# Designing a minibinder for holo-[acyl-carrier-protein] synthase

The target was holo-[acyl-carrier-protein] synthase from *Clostridium tetani*.

Target sequence: MILGIGIDIIEIIRIKNAIERNSKFMKRVFTEKEIKYFEKINFRHESIAGRFAAKEAIVKALGTGFRNMKITDIEVINDKVGKPLVELKGGALEKIKVYKDVKIHLSISHNRDNAIAYSIIEGECI

Starting binder, the first template: DVVDRIQSILDEYAPDLPSSDRRLLLLMAVDEDDPERSERLIREEGKEAGLSDELIERAVKPVQ

This is the structural model for those sequences.
Amino acid sequence: MILGIGIDIIEIIRIKNAIERNSKFMKRVFTEKEIKYFEKINFRHESIAGRFAAKEAIVKALGTGFRNMKITDIEVINDKVGKPLVELKGGALEKIKVYKDVKIHLSISHNRDNAIAYSIIEGECI
Amino acid sequence: DVVDRIQSILDEYAPDLPSSDRRLLLLMAVDEDDPERSERLIREEGKEAGLSDELIERAVKPVQ
């Protein structure tokens, strides 16, 4: 069954400015794996904005906000064909342990000005 | 802590702030060894998010 859904949109310029203003921004938002991915794509701002929106969308789908979790507890990685996959850690993982067969679906898109992400979380009650 | 205080201020005075704007502002409030730099980051992000000068001042002041 669907446990939750979430959507988020953000202006890419907001992410560009946040990165430029605060040298700690990337490490506060993204895991080492995610940062290594961004390095491969020369820190392209639309891709960074998309992954930021993805984390917000997933948090909305979890339905609890960032209470008792860090934004880095949500890791978005690519599979072999470049599809984004979601891995939950720490406090985020704890929020879904009351369910079984959890699947987190994610779609990310952007244009010149905005990045958008949409997430559906499926699972079953234990 | 500073993040929790700012979150409470936003919940009370800017409940309609888009979640990404709220997230970016809270990320600027994260621990800095330089309080003036943290205040400047909060002011810049708050202005970009469209917060009033009054609300920004509430967010940067730990005690009023």

All structures and binding effects described here were predicted by computation, not measured in a laboratory.

## Candidate 1

Relative to the template, Arg23Lys/Glu32Met gave a poorer predicted binder. Binder Arg23 had lain against target Phe52 and Phe66 and formed a salt bridge with Glu56, while binder Glu32 had no lasting contact. Lysine keeps the charge but lacks arginine's flat guanidinium group, which may have suited those rings. The candidate could not be placed reliably on the target.

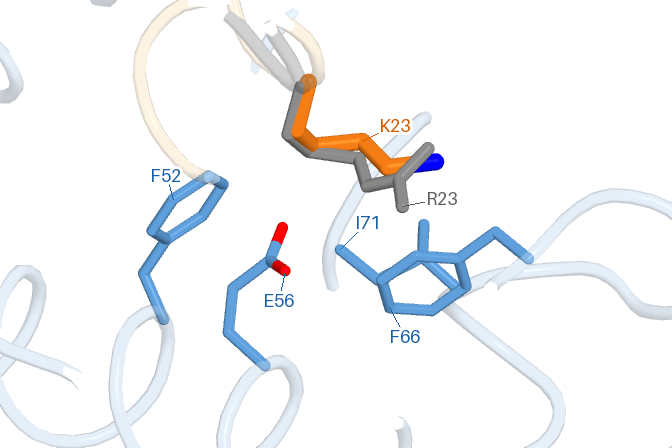
Arg23Lys is shown with the old side chain in gray, the new one in orange, and target Phe52, Glu56 and Phe66 in blue. In every panel, a dashed line is a polar contact in that particular model; only those that persist from model to model count as bonds in the text.

## Candidate 2

Ser20Glu/Leu24Val, compared with the template, was predicted to be far worse. In the binder's second helix, Ser20 had hydrogen-bonded to target Asp8, and Leu24 had nestled among target Ile10, Arg14, Phe25 and Phe52. Repulsion between acids and an underfilled pocket were both plausible, though no dependable complex emerged.

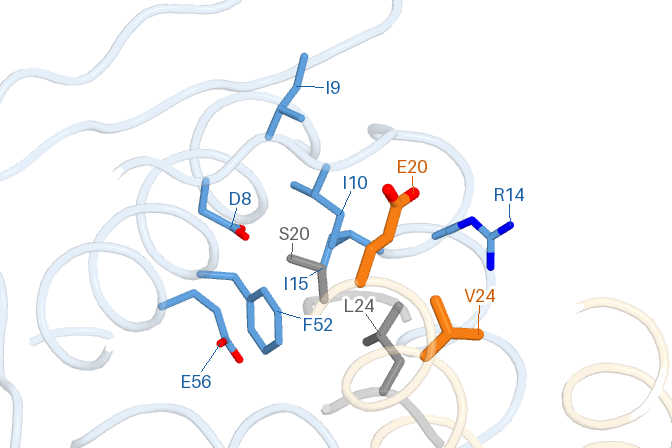
Ser20Glu/Leu24Val is shown with target Asp8, Ile10, Arg14 and Phe52.

## Candidate 3

After Ser19Asp/Asp31Glu, modelled binding fell below that of the template. Binder Ser19 had hydrogen-bonded to target Asp8 and Lys60, whereas binder Asp31 only grazed the surface. The new arrangement was uncertain, but a carboxylate beside target Asp8 may have been unfavorable.

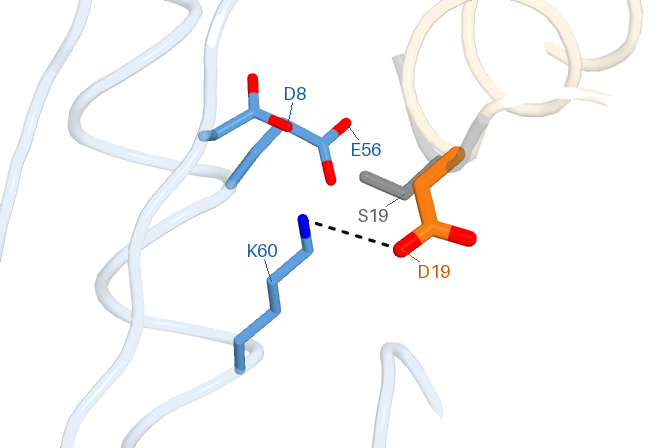
Ser19Asp is shown with target Asp8, Glu56 and Lys60.

## Candidate 4

The Ser20Asp/Glu32Lys variant had much lower predicted affinity than the template, and no well-defined position on the target. An acid again replaced the serine bonded to target Asp8, while the binder's loop gained a positive charge near target Lys24 and Arg28. Either could have caused repulsion.

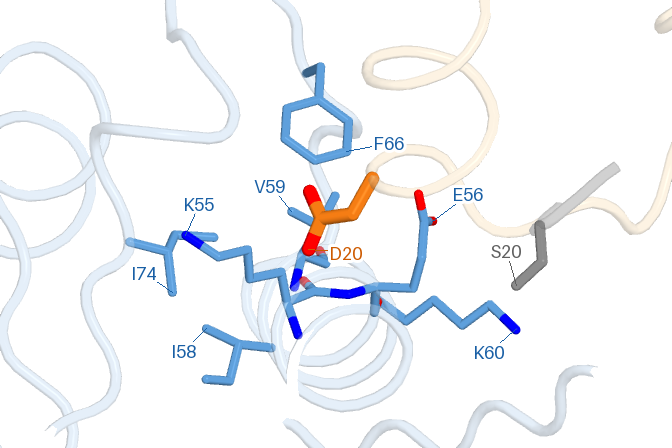
Ser20Asp, overlaid on the template's pose, is shown with target Glu56, Lys60 and Phe66.

## Candidate 5

Against the template, Asp31Gln/Glu32Tyr produced a far poorer predicted binder. Neither loop acid had made firm contact and the new placement was unreliable, so contacts did not explain the loss. The acids may have provided longer-range attraction to target Lys24 and Arg28.

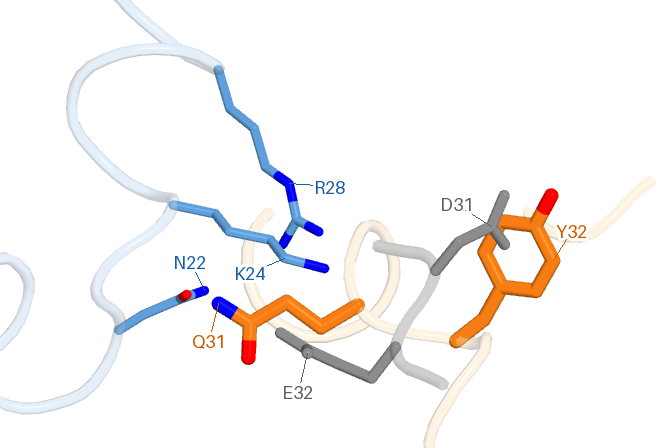
Asp31Gln/Glu32Tyr, overlaid on the template's pose, is shown with target Asn22, Lys24 and Arg28.

## Candidate 6

For Arg23Lys/Glu45Gln versus the template, the prediction was far worse. Binder Glu45, in the third helix, had formed salt bridges with target Arg14 and Arg21, which neutral glutamine cannot do. That may explain a steeper fall than in candidate 1, which shared Arg23Lys, although the model settled on no trustworthy complex.

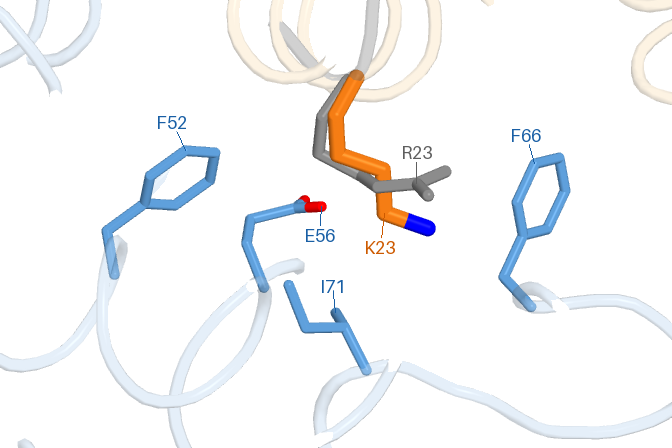
Arg23Lys is shown with target Phe52, Glu56, Phe66 and Ile71.

## Candidate 7

With Val30Glu/Glu32Asp, modelled binding rose above that of the template. Binder Val30 had rested against target Arg28; glutamate kept that contact and added a salt bridge. Binder position 32 still had no steady partner, so the bridge was the likelier, though unproven, cause. This candidate became the template.

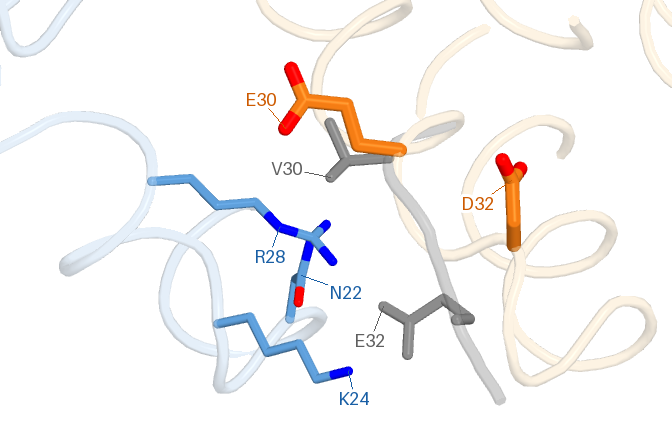
Val30Glu/Glu32Asp is shown with target Asn22, Lys24 and Arg28.

## Candidate 8

The Glu44Phe/Glu48Asp variant roughly matched the template in predicted affinity. Binder Phe44 still touched target Arg21 but gave up the salt bridge. The shorter binder Asp48 kept its bridge to target Arg21, losing another to Arg14 and a hydrogen bond to Asn17. These interactions appeared dispensable, but the template was retained.

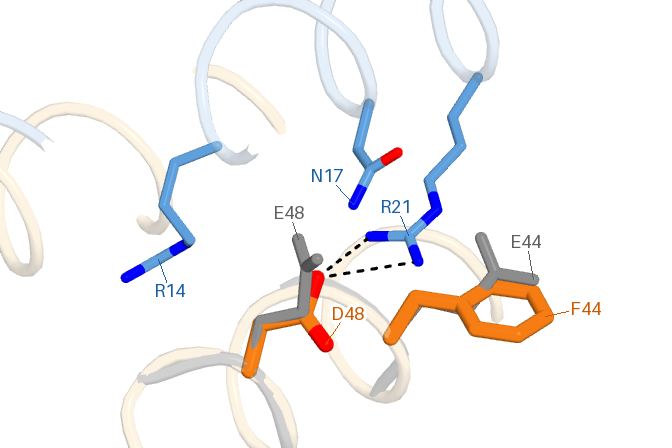
Glu44Phe/Glu48Asp is shown with target Arg14, Asn17 and Arg21.

## Candidate 9

Relative to the template, Glu44Arg/Glu45Gln made a poorer predicted binder. Binder Arg44 put positive charge beside target Arg21, where there had been a salt bridge, and binder Gln45 lost the bridges to target Arg14 and Arg21. This basic patch seemed to need acidic partners.

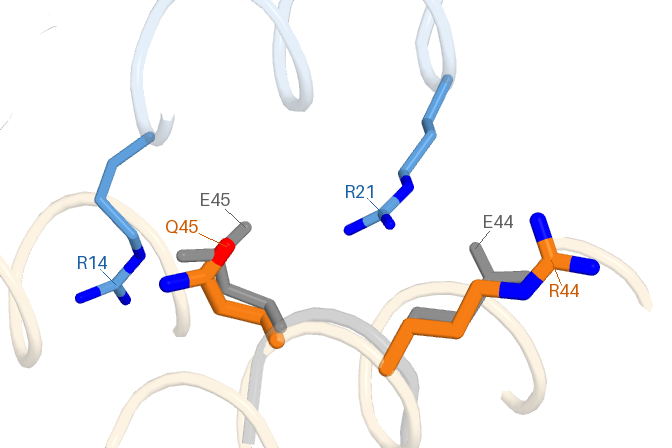
Glu44Arg/Glu45Gln is shown with target Arg14 and Arg21.

## Candidate 10

Asp31Pro/Glu48Lys was computed to be worse than the template. Proline removed a salt bridge that binder Asp31 now made with target Lys24. Binder Lys48 traded bridges to target Arg14 and Arg21 for a like charge near the latter. Both changes plausibly weakened charge complementarity.

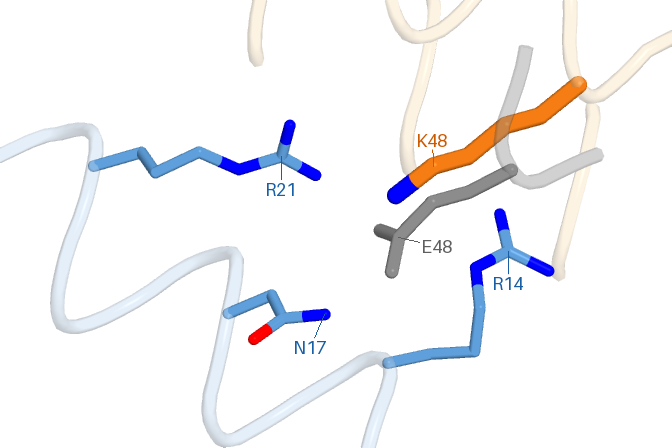
Glu48Lys is shown with target Arg14, Asn17 and Arg21.

## Candidate 11

After Glu30Leu/Glu48Asp, modelled binding stayed about level with the template. Binder Leu30 lost the salt bridge to target Arg28 but still lay against it and hydrogen-bonded to it through the backbone. Binder Asp48 behaved as in candidate 8. A charge at binder position 30 thus seemed optional, and the template stood.

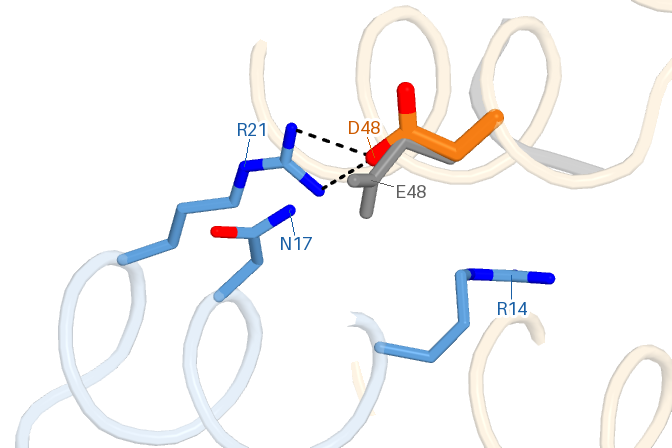
Glu48Asp is shown with target Arg14, Asn17 and Arg21.

## Candidate 12

The Ser8Asp/Glu48Asp variant had higher predicted affinity than the template. In the binder's first helix, Ser8 had lacked a stable partner, but Asp8 formed a salt bridge with target Arg67. Binder Gln7 and Asp11 also engaged that arginine, and binder Arg22 met target Phe66. Since Glu48Asp had appeared in two neutral candidates with the same contacts, the new patch probably supplied the gain. Both changes were carried forward.

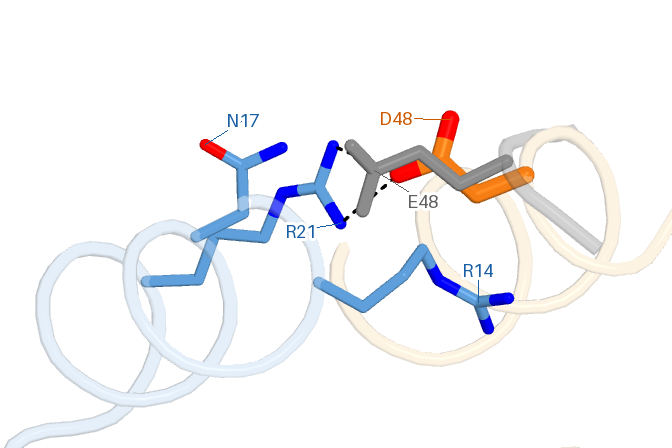
Glu48Asp is shown beside target Arg14, Asn17 and Arg21.

## Candidate 13

Compared with the template, Arg22Met/Asp48His yielded a much poorer predicted binder. Binder Met22 preserved the contact with target Phe66. Binder His48, however, lost the salt bridge to target Arg21, as did binder Glu45. A loosened hold on that arginine may have outweighed the loop contacts gained elsewhere.

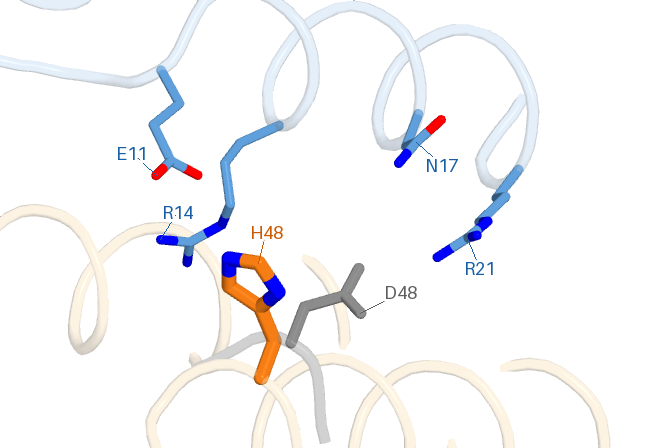
Asp48His is shown with target Glu11, Arg14, Asn17 and Arg21.

## Candidate 14

For Arg5Glu/Glu44Asp versus the template, the prediction was better. Contacts did not explain this: binder position 5 had no regular partner before or after, and binder Asp44 touched target Arg21 without the former salt bridge. A more negative binder may have suited the largely basic site. This candidate became the template.

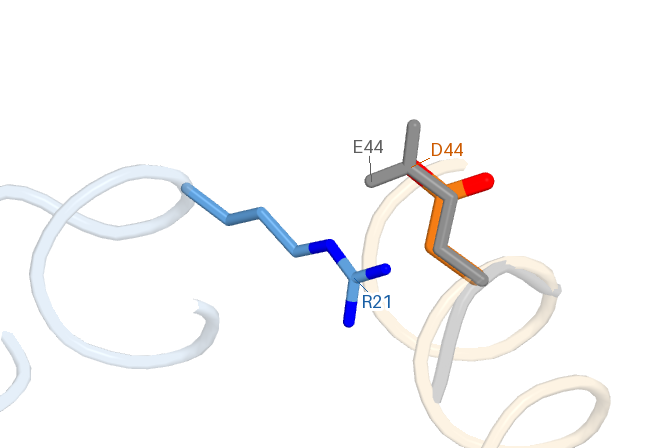
Glu44Asp is shown with target Arg21.

## Candidate 15

Following Arg22Ser/Asp32Glu, modelled binding moved downward from the template. The small binder Ser22 no longer reached target Phe66. Binder Asp32 had by now acquired salt bridges to target Lys24 and Arg28, and glutamate lost both despite its identical charge. Side-chain length may have mattered at either position.

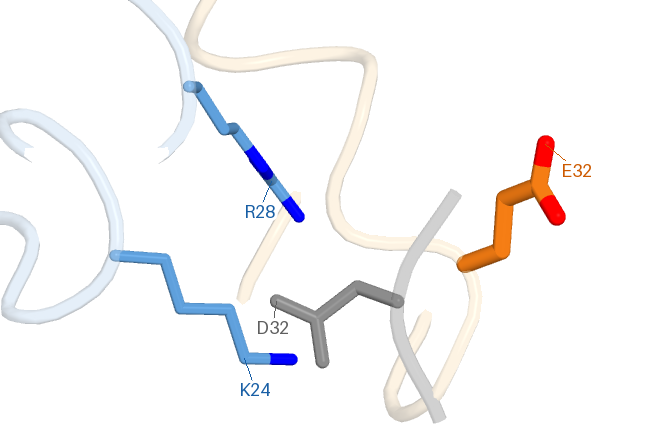
Asp32Glu is shown with target Lys24 and Arg28.

## Candidate 16

The Gln7Asn/Arg37Leu variant exceeded the template in predicted affinity. Binder Asn7 stayed against target Arg67 but moved its hydrogen bond to the backbone of target Phe66. Binder Leu37 gave up a hydrogen bond to target Asn22, while binder Arg23 gained one to the backbone of target Gly65. The backbone bonds or the reduced positive charge may have helped, and both changes entered the template.

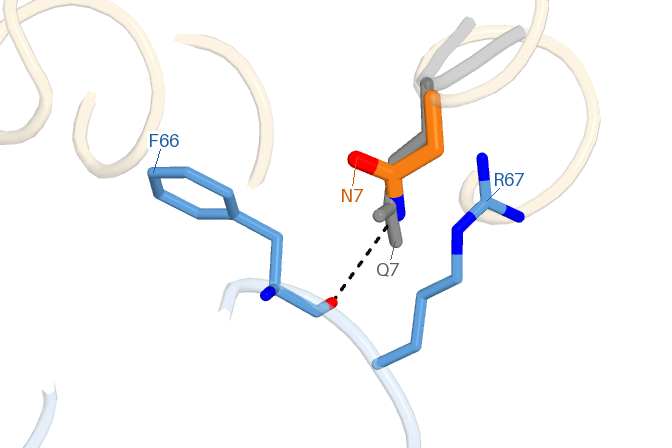
Gln7Asn is shown with target Phe66 and Arg67.

## Candidate 17

Relative to the template, Arg23Tyr/Leu27Gln gave a far poorer predicted binder. Binder Tyr23 still touched target Phe66 but lost the Glu56 salt bridge, the Gly65 hydrogen bond and the Phe52 contact. Binder Gln27 set a polar amide among target Val29, Phe66 and Ile71, probably a poor match for those nonpolar groups.

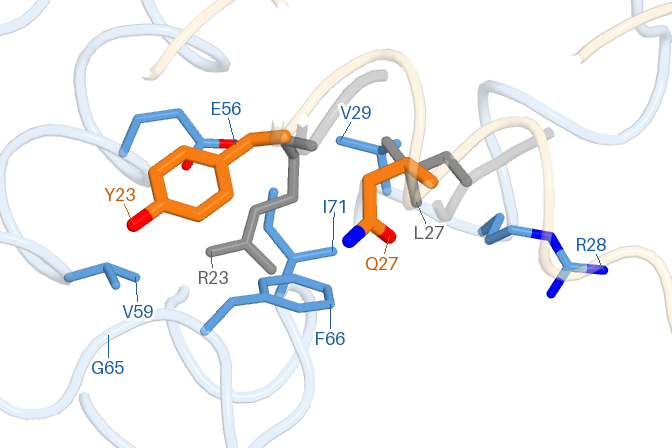
Arg23Tyr/Leu27Gln is shown with target Val29, Glu56, Gly65, Phe66 and Ile71.

## Candidate 18

Ser19His/Leu27Tyr was computed to be far worse than the template. Binder His19 lost serine's hydrogen bonds to target Asp8 and Lys60. Binder Tyr27 kept contact with target Val29 and reached Ile71, but binder Asp32 lost its bridge to target Arg28. The larger rings may have disturbed a close fit.

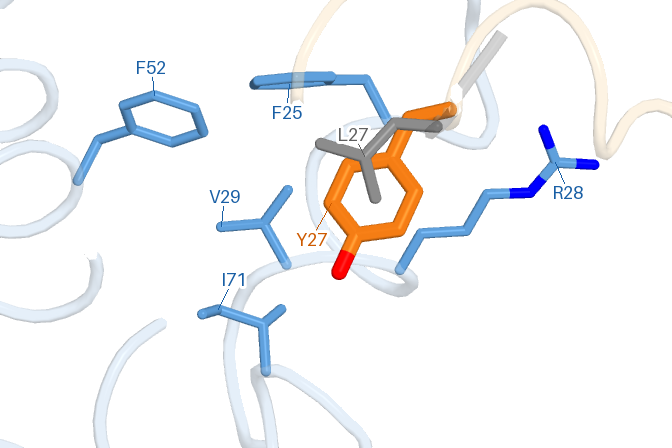
Leu27Tyr is shown with target Phe25, Arg28, Val29 and Ile71.

## Candidate 19

After Asp44Glu/Glu45Tyr, modelled binding dropped far below that of the template. Binder Glu44 regained its salt bridge to target Arg21. Binder Tyr45, however, exchanged bridges to target Arg14 and Arg21 for packing and hydrogen bonds to the backbone of target Asn17 and Ala18. These apparently could not replace a well-placed carboxylate.

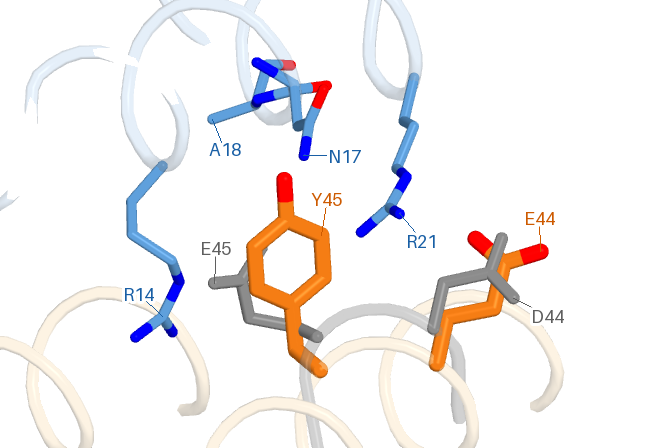
Asp44Glu/Glu45Tyr is shown with target Arg14, Asn17, Ala18 and Arg21.

## The resulting design and the target's preferences

Candidate 16 was the best design, predicted to bind far better than the start and with a confidently modelled interface. It carried Arg5Glu/Gln7Asn/Ser8Asp/Val30Glu/Glu32Asp/Arg37Leu/Glu44Asp/Glu48Asp.

Final binder: DVVDEINDILDEYAPDLPSSDRRLLLLMAEDDDDPELSERLIRDEGKDAGLSDELIERAVKPVQ

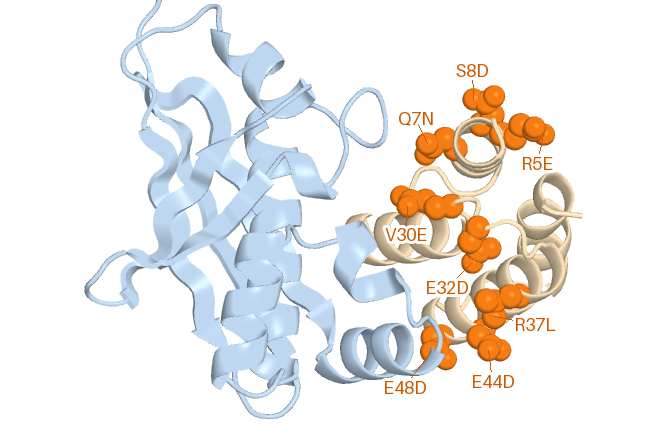
The final complex is shown with the target in pale blue, the binder in pale orange and side chains that differ from the start as orange spheres.

Because changes came in pairs, preferences at single positions remained inferences. The predictions favored keeping the binder's second helix intact. This meant small hydrogen-bonding serines at 19 and 20 beside target Asp8, an aspartate at 21 for target Arg14, a long side chain at 22 for target Phe66, and arginine at 23 for target Glu56 and the neighboring rings. Nonpolar binder Leu24, Leu27 and Met28 covered the patch around target Phe25, Val29 and Phe52.

Around this core, the predictions favored acids facing the target's basic residues: binder Asp8 and Asp11 at target Arg67, binder Asp32 at target Lys24 and Arg28, and binder Glu45 with an acid at 48 at target Arg14 and Arg21. Binder positions 30 and 44 appeared to tolerate nonpolar side chains. The predictions disfavored candidates with acids at binder positions 19 or 20, a replacement for Arg23 or Glu45, a smaller residue at 24, a polar or bulky one at 27, or positive charge at 32, 44 or 48.